# Designing a nanobody against a Streptomyces LysR-family regulator

The target is a regulatory helix-turn-helix protein of the LysR family from Streptomyces, possibly a single domain of it.

Target sequence: MDVDNRLLRSFLAVAQEGSLTRATERLFVSQPTLTKQIRQLEGRLGVPLFERSRAGMALTTAGRALAARAPGLLAEWDATLRETRSAASRAERTLRVGFLASAANEATPRIVAEFTRTRPG

Starting nanobody, numbered sequentially along the chain: QVQLQESGGGLVQAGGSLRLSCAASGRIFSIEAMGWFRQAPGTEREFVAAIEWSGGYTYYADSVKGRFTISIDKAKNTVYLQMNSLKPEDTAVYYCAARDPSSPYNSIVYWGQGTQVTVSS

Computed backbone of the complex, before any changes:
Amino acid sequence: MDVDNRLLRSFLAVAQEGSLTRATERLFVSQPTLTKQIRQLEGRLGVPLFERSRAGMALTTAGRALAARAPGLLAEWDATLRETRSAASRAERTLRVGFLASAANEATPRIVAEFTRTRPG
Amino acid sequence: QVQLQESGGGLVQAGGSLRLSCAASGRIFSIEAMGWFRQAPGTEREFVAAIEWSGGYTYYADSVKGRFTISIDKAKNTVYLQMNSLKPEDTAVYYCAARDPSSPYNSIVYWGQGTQVTVSS
Repeated sequence: MDVDNRLLRSFLAVAQEGSLTRATERLFVSQPTLTKQIRQLEGRLGVPLFERSRAGMALTTAGRALAARAPGLLAEWDATLRETRSAASRAERTLRVGFLASAANEATPRIVAEFTRTRPG
Repeated sequence: QVQLQESGGGLVQAGGSLRLSCAASGRIFSIEAMGWFRQAPGTEREFVAAIEWSGGYTYYADSVKGRFTISIDKAKNTVYLQMNSLKPEDTAVYYCAARDPSSPYNSIVYWGQGTQVTVSS
């Protein structure tokens, strides 16, 4: 089962705000878009996460289970992305420092080949 | 702390145009997106348009697509909303908003005080 982190962020915003309107303000999306994202997540999980009412949105038992775990999952994902970008920046600086230090050692072709292979995008 | 100052609202006839401006000041280096919301009397505030600070990607509510254009001047820390082909249903207080990802899985939204747009038929 593949669940997009965008769907999870939308779910968490609605769960935390208790209101579709307040969640749209936090997410910078329209209400029809947000409603669609919630239904997509519920469809992928095969369970409802909210019960709708005139007073707002209330979590189901499944919704409470997801809401208990979602903040930690998203925090770890965001940390992973930052560490990945930091590692790439450190490797690039190391290659520049290594290139400058190895200007007399002809290491450039090997460094370029390695760099190209590790950056598919 | 981010301060947002809107300008450019006013009275215009249907079919006319207005350009709203929103200047951001304060701790703006962490803002990831800016945008516009609007609220007519007796309704909930709704999303209008947004622009990402870094990539320049734009987003529009369906009701304004093709008529409104959001843009940004990074040198002035200012976002603009060009509103063309205005209709009486566009009458609302327009609020500038800025989104700051202050935590790994959450964001803070700063709001302007709003500027009135009135479209007469």

All structures and binding effects described here are computed, not measured.

## Design 1: S107L

What does leucine do in place of the binder's Ser107, in CDR3?

Result: Predicted binding is essentially unchanged, and the starting nanobody remains the current lead. Both side chains only graze the target's Arg26, so the added hydrophobic bulk seems to find little use.

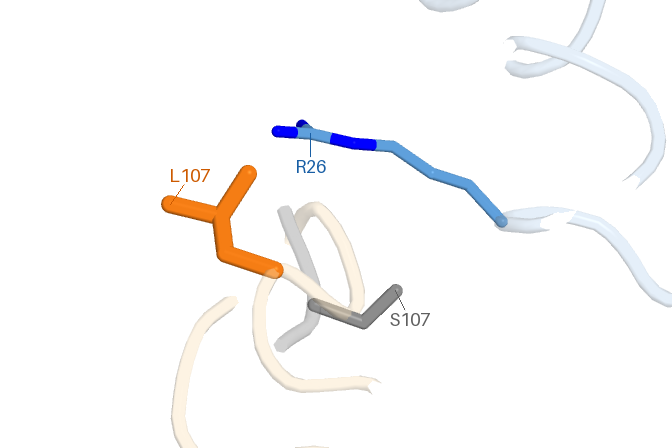
S107L beside target Arg26, with the old side chain gray, the new one orange and target residues blue. Only one of the repeated predictions is pictured each time, with dashes for its possible hydrogen bonds; some don't hold up in repeat predictions, and the text doesn't count them.

## Design 2: Y105I

Can isoleucine stand in for the binder's CDR3 residue Tyr105?

Result: The edit is expected to hurt and is dropped. Tyrosine lies against the target's Leu12, Pro71, Leu74 and Ala75, while isoleucine reaches only Pro71 and Leu74. The shorter side chain apparently covers too little of this hydrophobic patch.

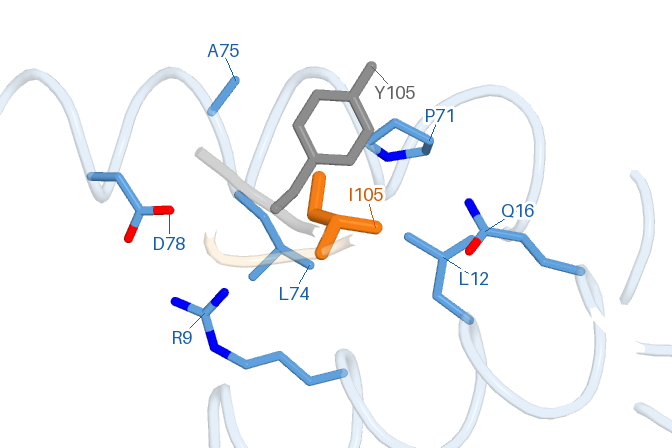
Y105I with target residues including Leu12, Pro71, Leu74 and Ala75.

## Design 3: Y105D

How does aspartate fare at the same position?

Result: This design is much less likely to bind, by the model, which cannot place it reliably on the target. Tyr105 stays. Aspartate would replace a broad ring with a small charged group, probably a poor match for the nonpolar surface around target Leu12 and Leu74.

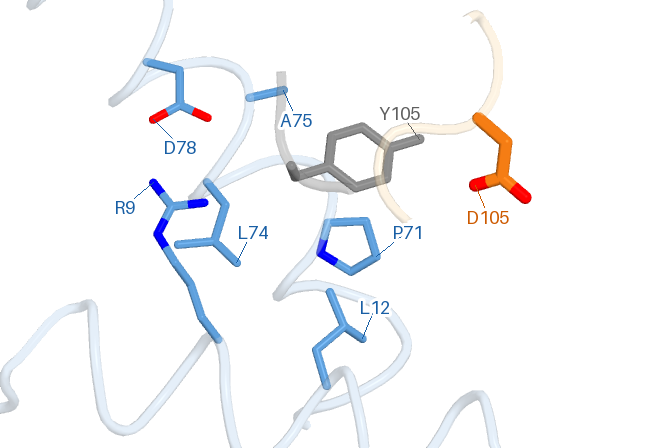
Y105D overlaid on the lead's pose, near target Leu12, Pro71, Leu74 and Ala75.

## Design 4: S107G

What happens when binder position 107 becomes glycine?

Result: Predicted binding is sharply reduced, with no dependable pose, and serine is kept. Its faint contact with target Arg26 hardly explains such a loss. Since leucine is tolerated, glycine may make CDR3 too flexible.

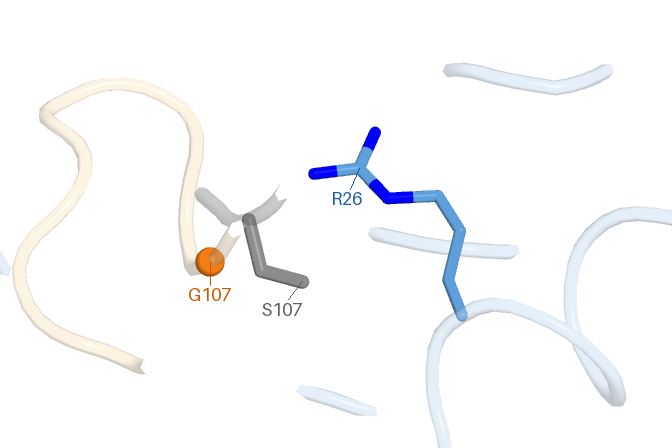
S107G next to target Arg26.

## Design 5: V109Y

How does tyrosine compare with the binder's Val109, late in CDR3?

Result: The edit is predicted to destabilize the complex severely and is discarded. Valine is one of several binder residues enclosing the target's Phe28. The variant has no reliable pose to inspect, but a second large ring may crowd this space.

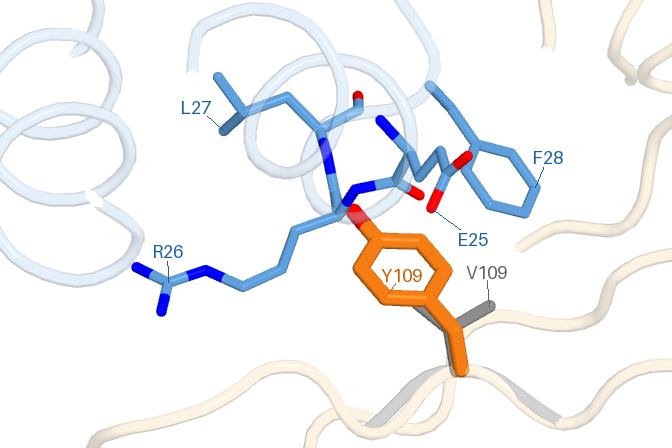
V109Y overlaid on the lead's pose, beside target Glu25, Arg26, Leu27 and Phe28.

## Design 6: A97L

What does leucine do at the binder's Ala97, at the base of CDR3?

Result: The edit is expected to hurt badly, so alanine stays. Its methyl group touches target Phe28, and with leucine the binding arrangement becomes uncertain. The longer side chain plausibly takes up room that the ring needs.

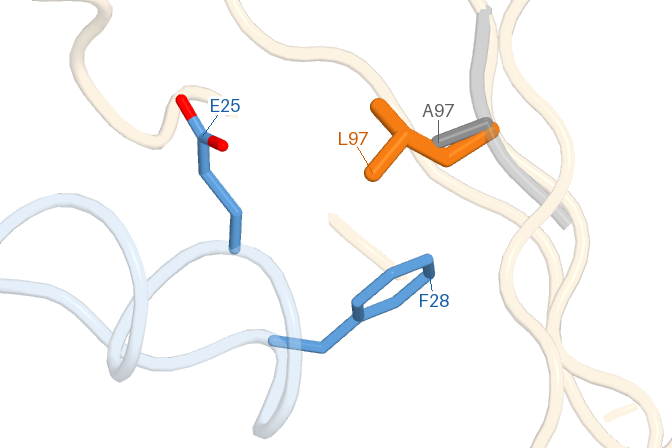
A97L overlaid on the lead's pose, near target Glu25 and Phe28.

## Design 7: R99M

Can methionine take over from the binder's Arg99 in CDR3?

Result: The swap is predicted to weaken binding greatly and is not kept. Arginine rests against target Phe28, whereas the variant cannot be positioned with confidence. Methionine is also long and flexible, which suggests that arginine's flat, charged tip matters.

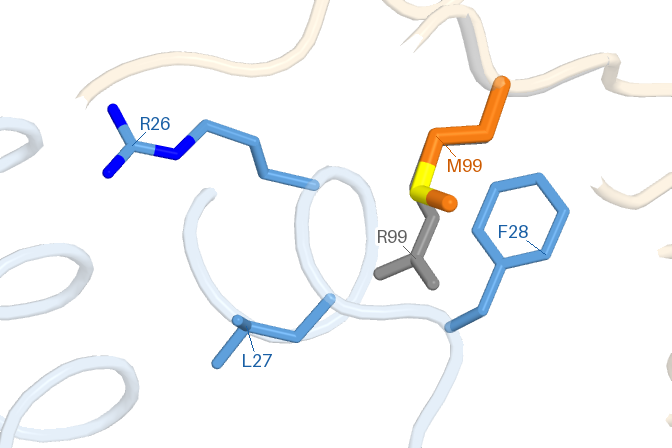
R99M overlaid on the lead's pose, with target Arg26, Leu27 and Phe28.

## Design 8: A98M

What follows from methionine at the binder's neighboring Ala98?

Result: By the model, this design is far less likely to bind, and it is set aside without a trustworthy pose. Alanine only brushes target Phe28, so that contact explains little. Extra bulk may disturb the nanobody's own packing beneath CDR3.

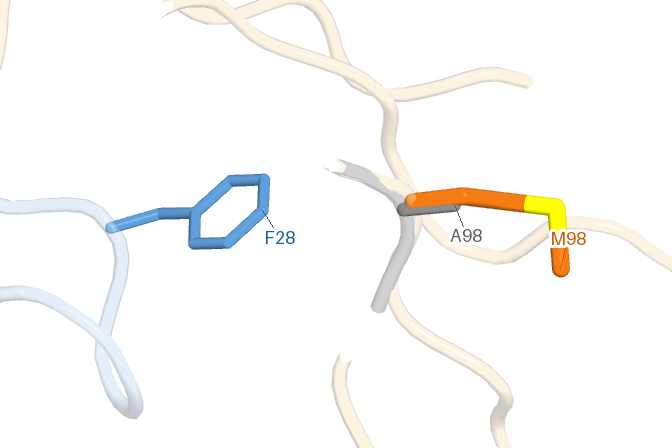
A98M overlaid on the lead's pose, near target Phe28.

## Design 9: Y105L

How does leucine perform in place of the binder's Tyr105?

Result: Predicted binding is greatly reduced, and tyrosine is retained. No well-defined complex emerges to replace its contacts with target Leu12, Pro71, Leu74 and Ala75. Taken with isoleucine and aspartate, this suggests that the patch wants a broad ring, although the contacts do not explain why leucine fares worse than isoleucine.

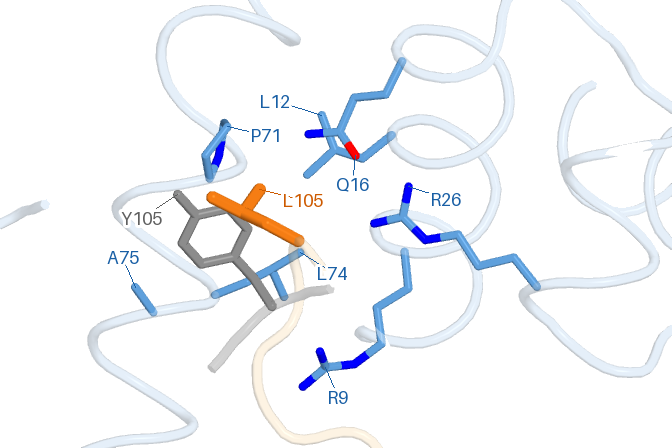
Y105L with target residues including Leu12, Pro71, Leu74 and Ala75.

## Design 10: R99Q

Can glutamine serve at binder position 99?

Result: The edit is predicted to destabilize the complex heavily, leaving its geometry unresolved, so Arg99 stays. Glutamine can donate hydrogen bonds but is shorter and uncharged. Polarity alone seems unable to replace arginine beside target Phe28.

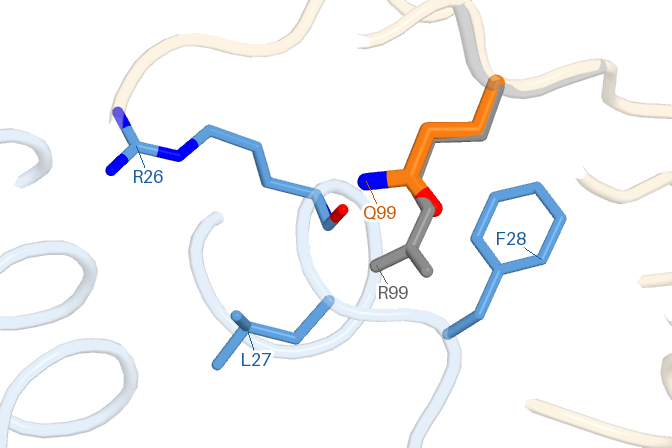
R99Q overlaid on the lead's pose, with target Arg26, Leu27 and Phe28.

## Design 11: D100I

What does isoleucine do in place of the binder's Asp100 in CDR3?

Result: Predicted binding is improved, and this design becomes the current lead. Neither residue touches the target consistently, so direct contacts do not explain the gain. Trading a negative charge for a branched, nonpolar side chain may favor a useful loop shape.

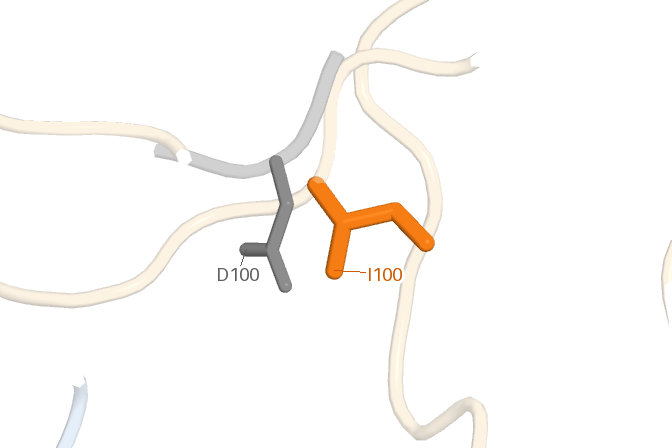
D100I with the earlier binder overlaid on the new pose and no target residue near enough to draw.

## Design 12: W53R

With Ile100 in place, what does arginine do at the binder's Trp53 in CDR2?

Result: The edit is predicted to strengthen binding, and the current lead now carries D100I + W53R. Position 53 has no persistent target contact before or after, but new contacts appear in CDR3. The binder's Pro104 forms a backbone hydrogen bond to target Arg9 and touches Ala75, while the binder's Asn106 settles against target Arg26. The benefit is probably indirect, through the seating of CDR3.

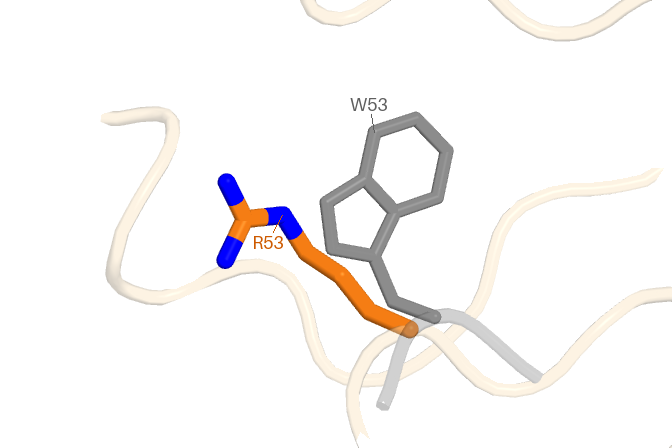
W53R, with no target residue close enough to be shown.

## Design 13: M34L

How does leucine compare with the binder's Met34 in CDR1?

Result: Predicted binding stays about the same, and the edit is not adopted. Both residues make only marginal contact with target Phe28, and their similar size and hydrophobicity probably make them interchangeable.

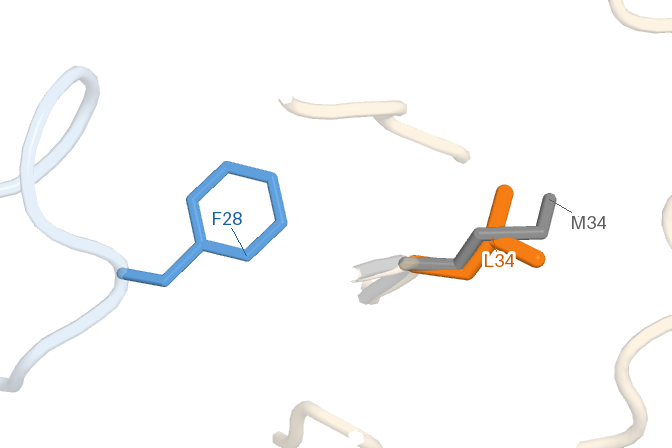
M34L near target Phe28.

## Design 14: S107I

What does isoleucine do at the binder's Ser107?

Result: The edit is expected to hurt, so serine remains. Contact with target Arg26 stays faint, but neighbors shift. The binder's Arg99 moves its hydrogen bond from the backbone of target Leu27 to that of Arg26, and the binder's Pro104 loses both its hydrogen bond to target Arg9 and its contact with Asp78. Leucine is tolerated in the starting design, so branching close to the backbone may be what distorts the loop.

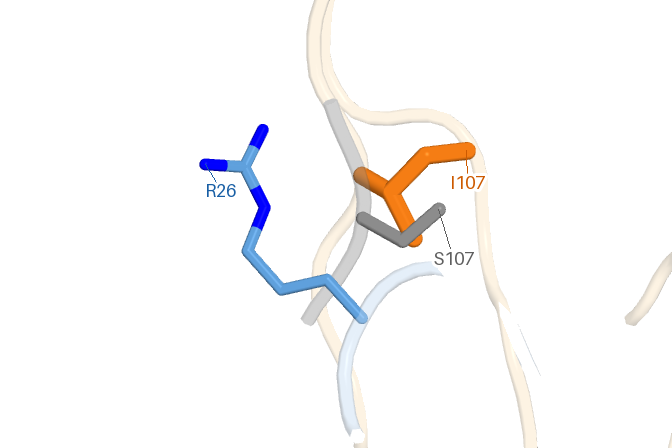
S107I beside target Arg26.

## Design 15: G55S

What happens when the binder's Gly55 in CDR2 becomes serine?

Result: The edit is expected to make little difference, and the current lead stands. Neither residue makes lasting contact with the target, and the loop appears to accept a small side chain.

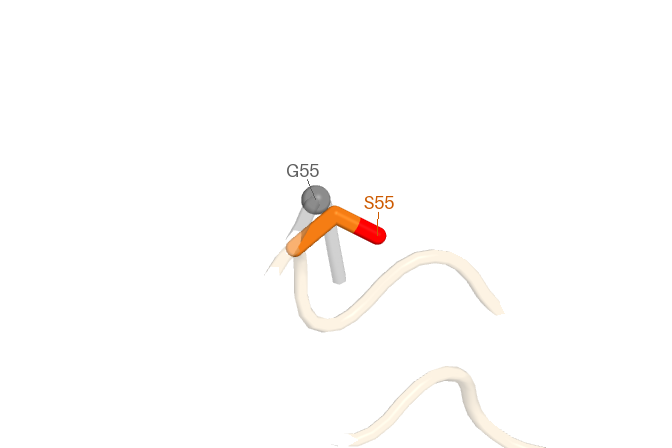
G55S, with no target residue within drawing range.

## Design 16: R99H

Can histidine replace the binder's Arg99?

Result: The edit is predicted to weaken binding drastically, yields no credible pose and is dropped. In the current lead, arginine both lies against target Phe28 and hydrogen-bonds to the backbone of Leu27. Like methionine and glutamine, histidine lacks its combination of reach, steady positive charge and hydrogen-bond donors, which may explain all these losses.

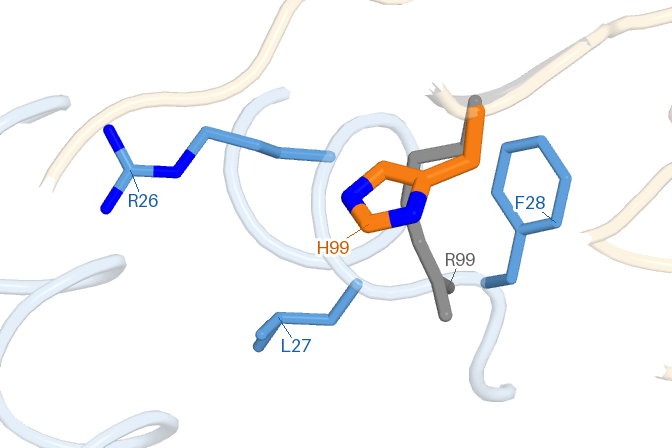
R99H overlaid on the lead's pose, with target Arg26, Leu27 and Phe28.

## Design 17: A50F

How does phenylalanine fare at the binder's Ala50 in CDR2?

Result: This design is much less likely to bind, by the model, and alanine is kept. Ala50 touches target Phe28, while the variant finds no convincing placement. As at positions 97 and 109, a larger side chain probably intrudes on the space for the target's ring.

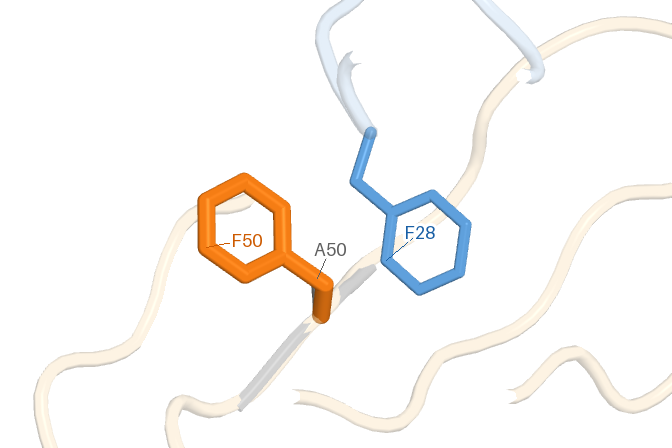
A50F overlaid on the lead's pose, beside target Phe28.

## The final design

The best design overall carries W53R + D100I. Its predicted binding is much improved over the start, although confidence in the modelled interface is only moderate.

Final sequence: QVQLQESGGGLVQAGGSLRLSCAASGRIFSIEAMGWFRQAPGTEREFVAAIERSGGYTYYADSVKGRFTISIDKAKNTVYLQMNSLKPEDTAVYYCAARIPSSPYNSIVYWGQGTQVTVSS

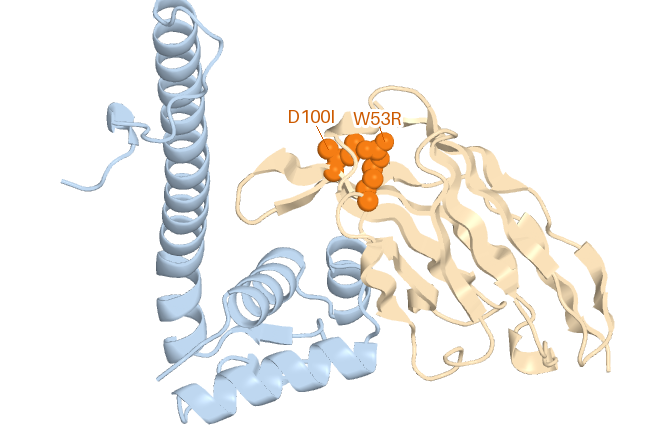
The whole final complex, with the target pale blue, the binder pale orange and the side chains that differ from the start as orange spheres.

## What this target wants from a binder

The predictions favor a close-fitting pocket for the target's Phe28, lined by the binder's Ala33, Phe37, Phe47, Ala50, Ala97, Arg99 and Val109. Positions 50, 97 and 109 do best left small, as does neighboring 98. Position 99 favors arginine, which also reaches the backbone of target Leu27.

A second patch, the target's Leu12, Pro71 and Leu74, favors the broad ring of binder Tyr105 over aliphatic or acidic replacements. Nearby, binder Pro104 meets target Arg9, Ala75 and Asp78, and binder Asn106 hydrogen-bonds to target Arg26. In the framework, Glu44 hydrogen-bonds to target Thr21, Arg45 forms a salt bridge with target Glu25, and Trp111 rests against that same glutamate, though these positions are untested.

The predicted gains come from Arg53 and Ile100, neither of which steadily touches the target. The model favors keeping both, while avoiding extra bulk around target Phe28, replacements for binder Arg99 or Tyr105, and glycine or isoleucine at binder position 107.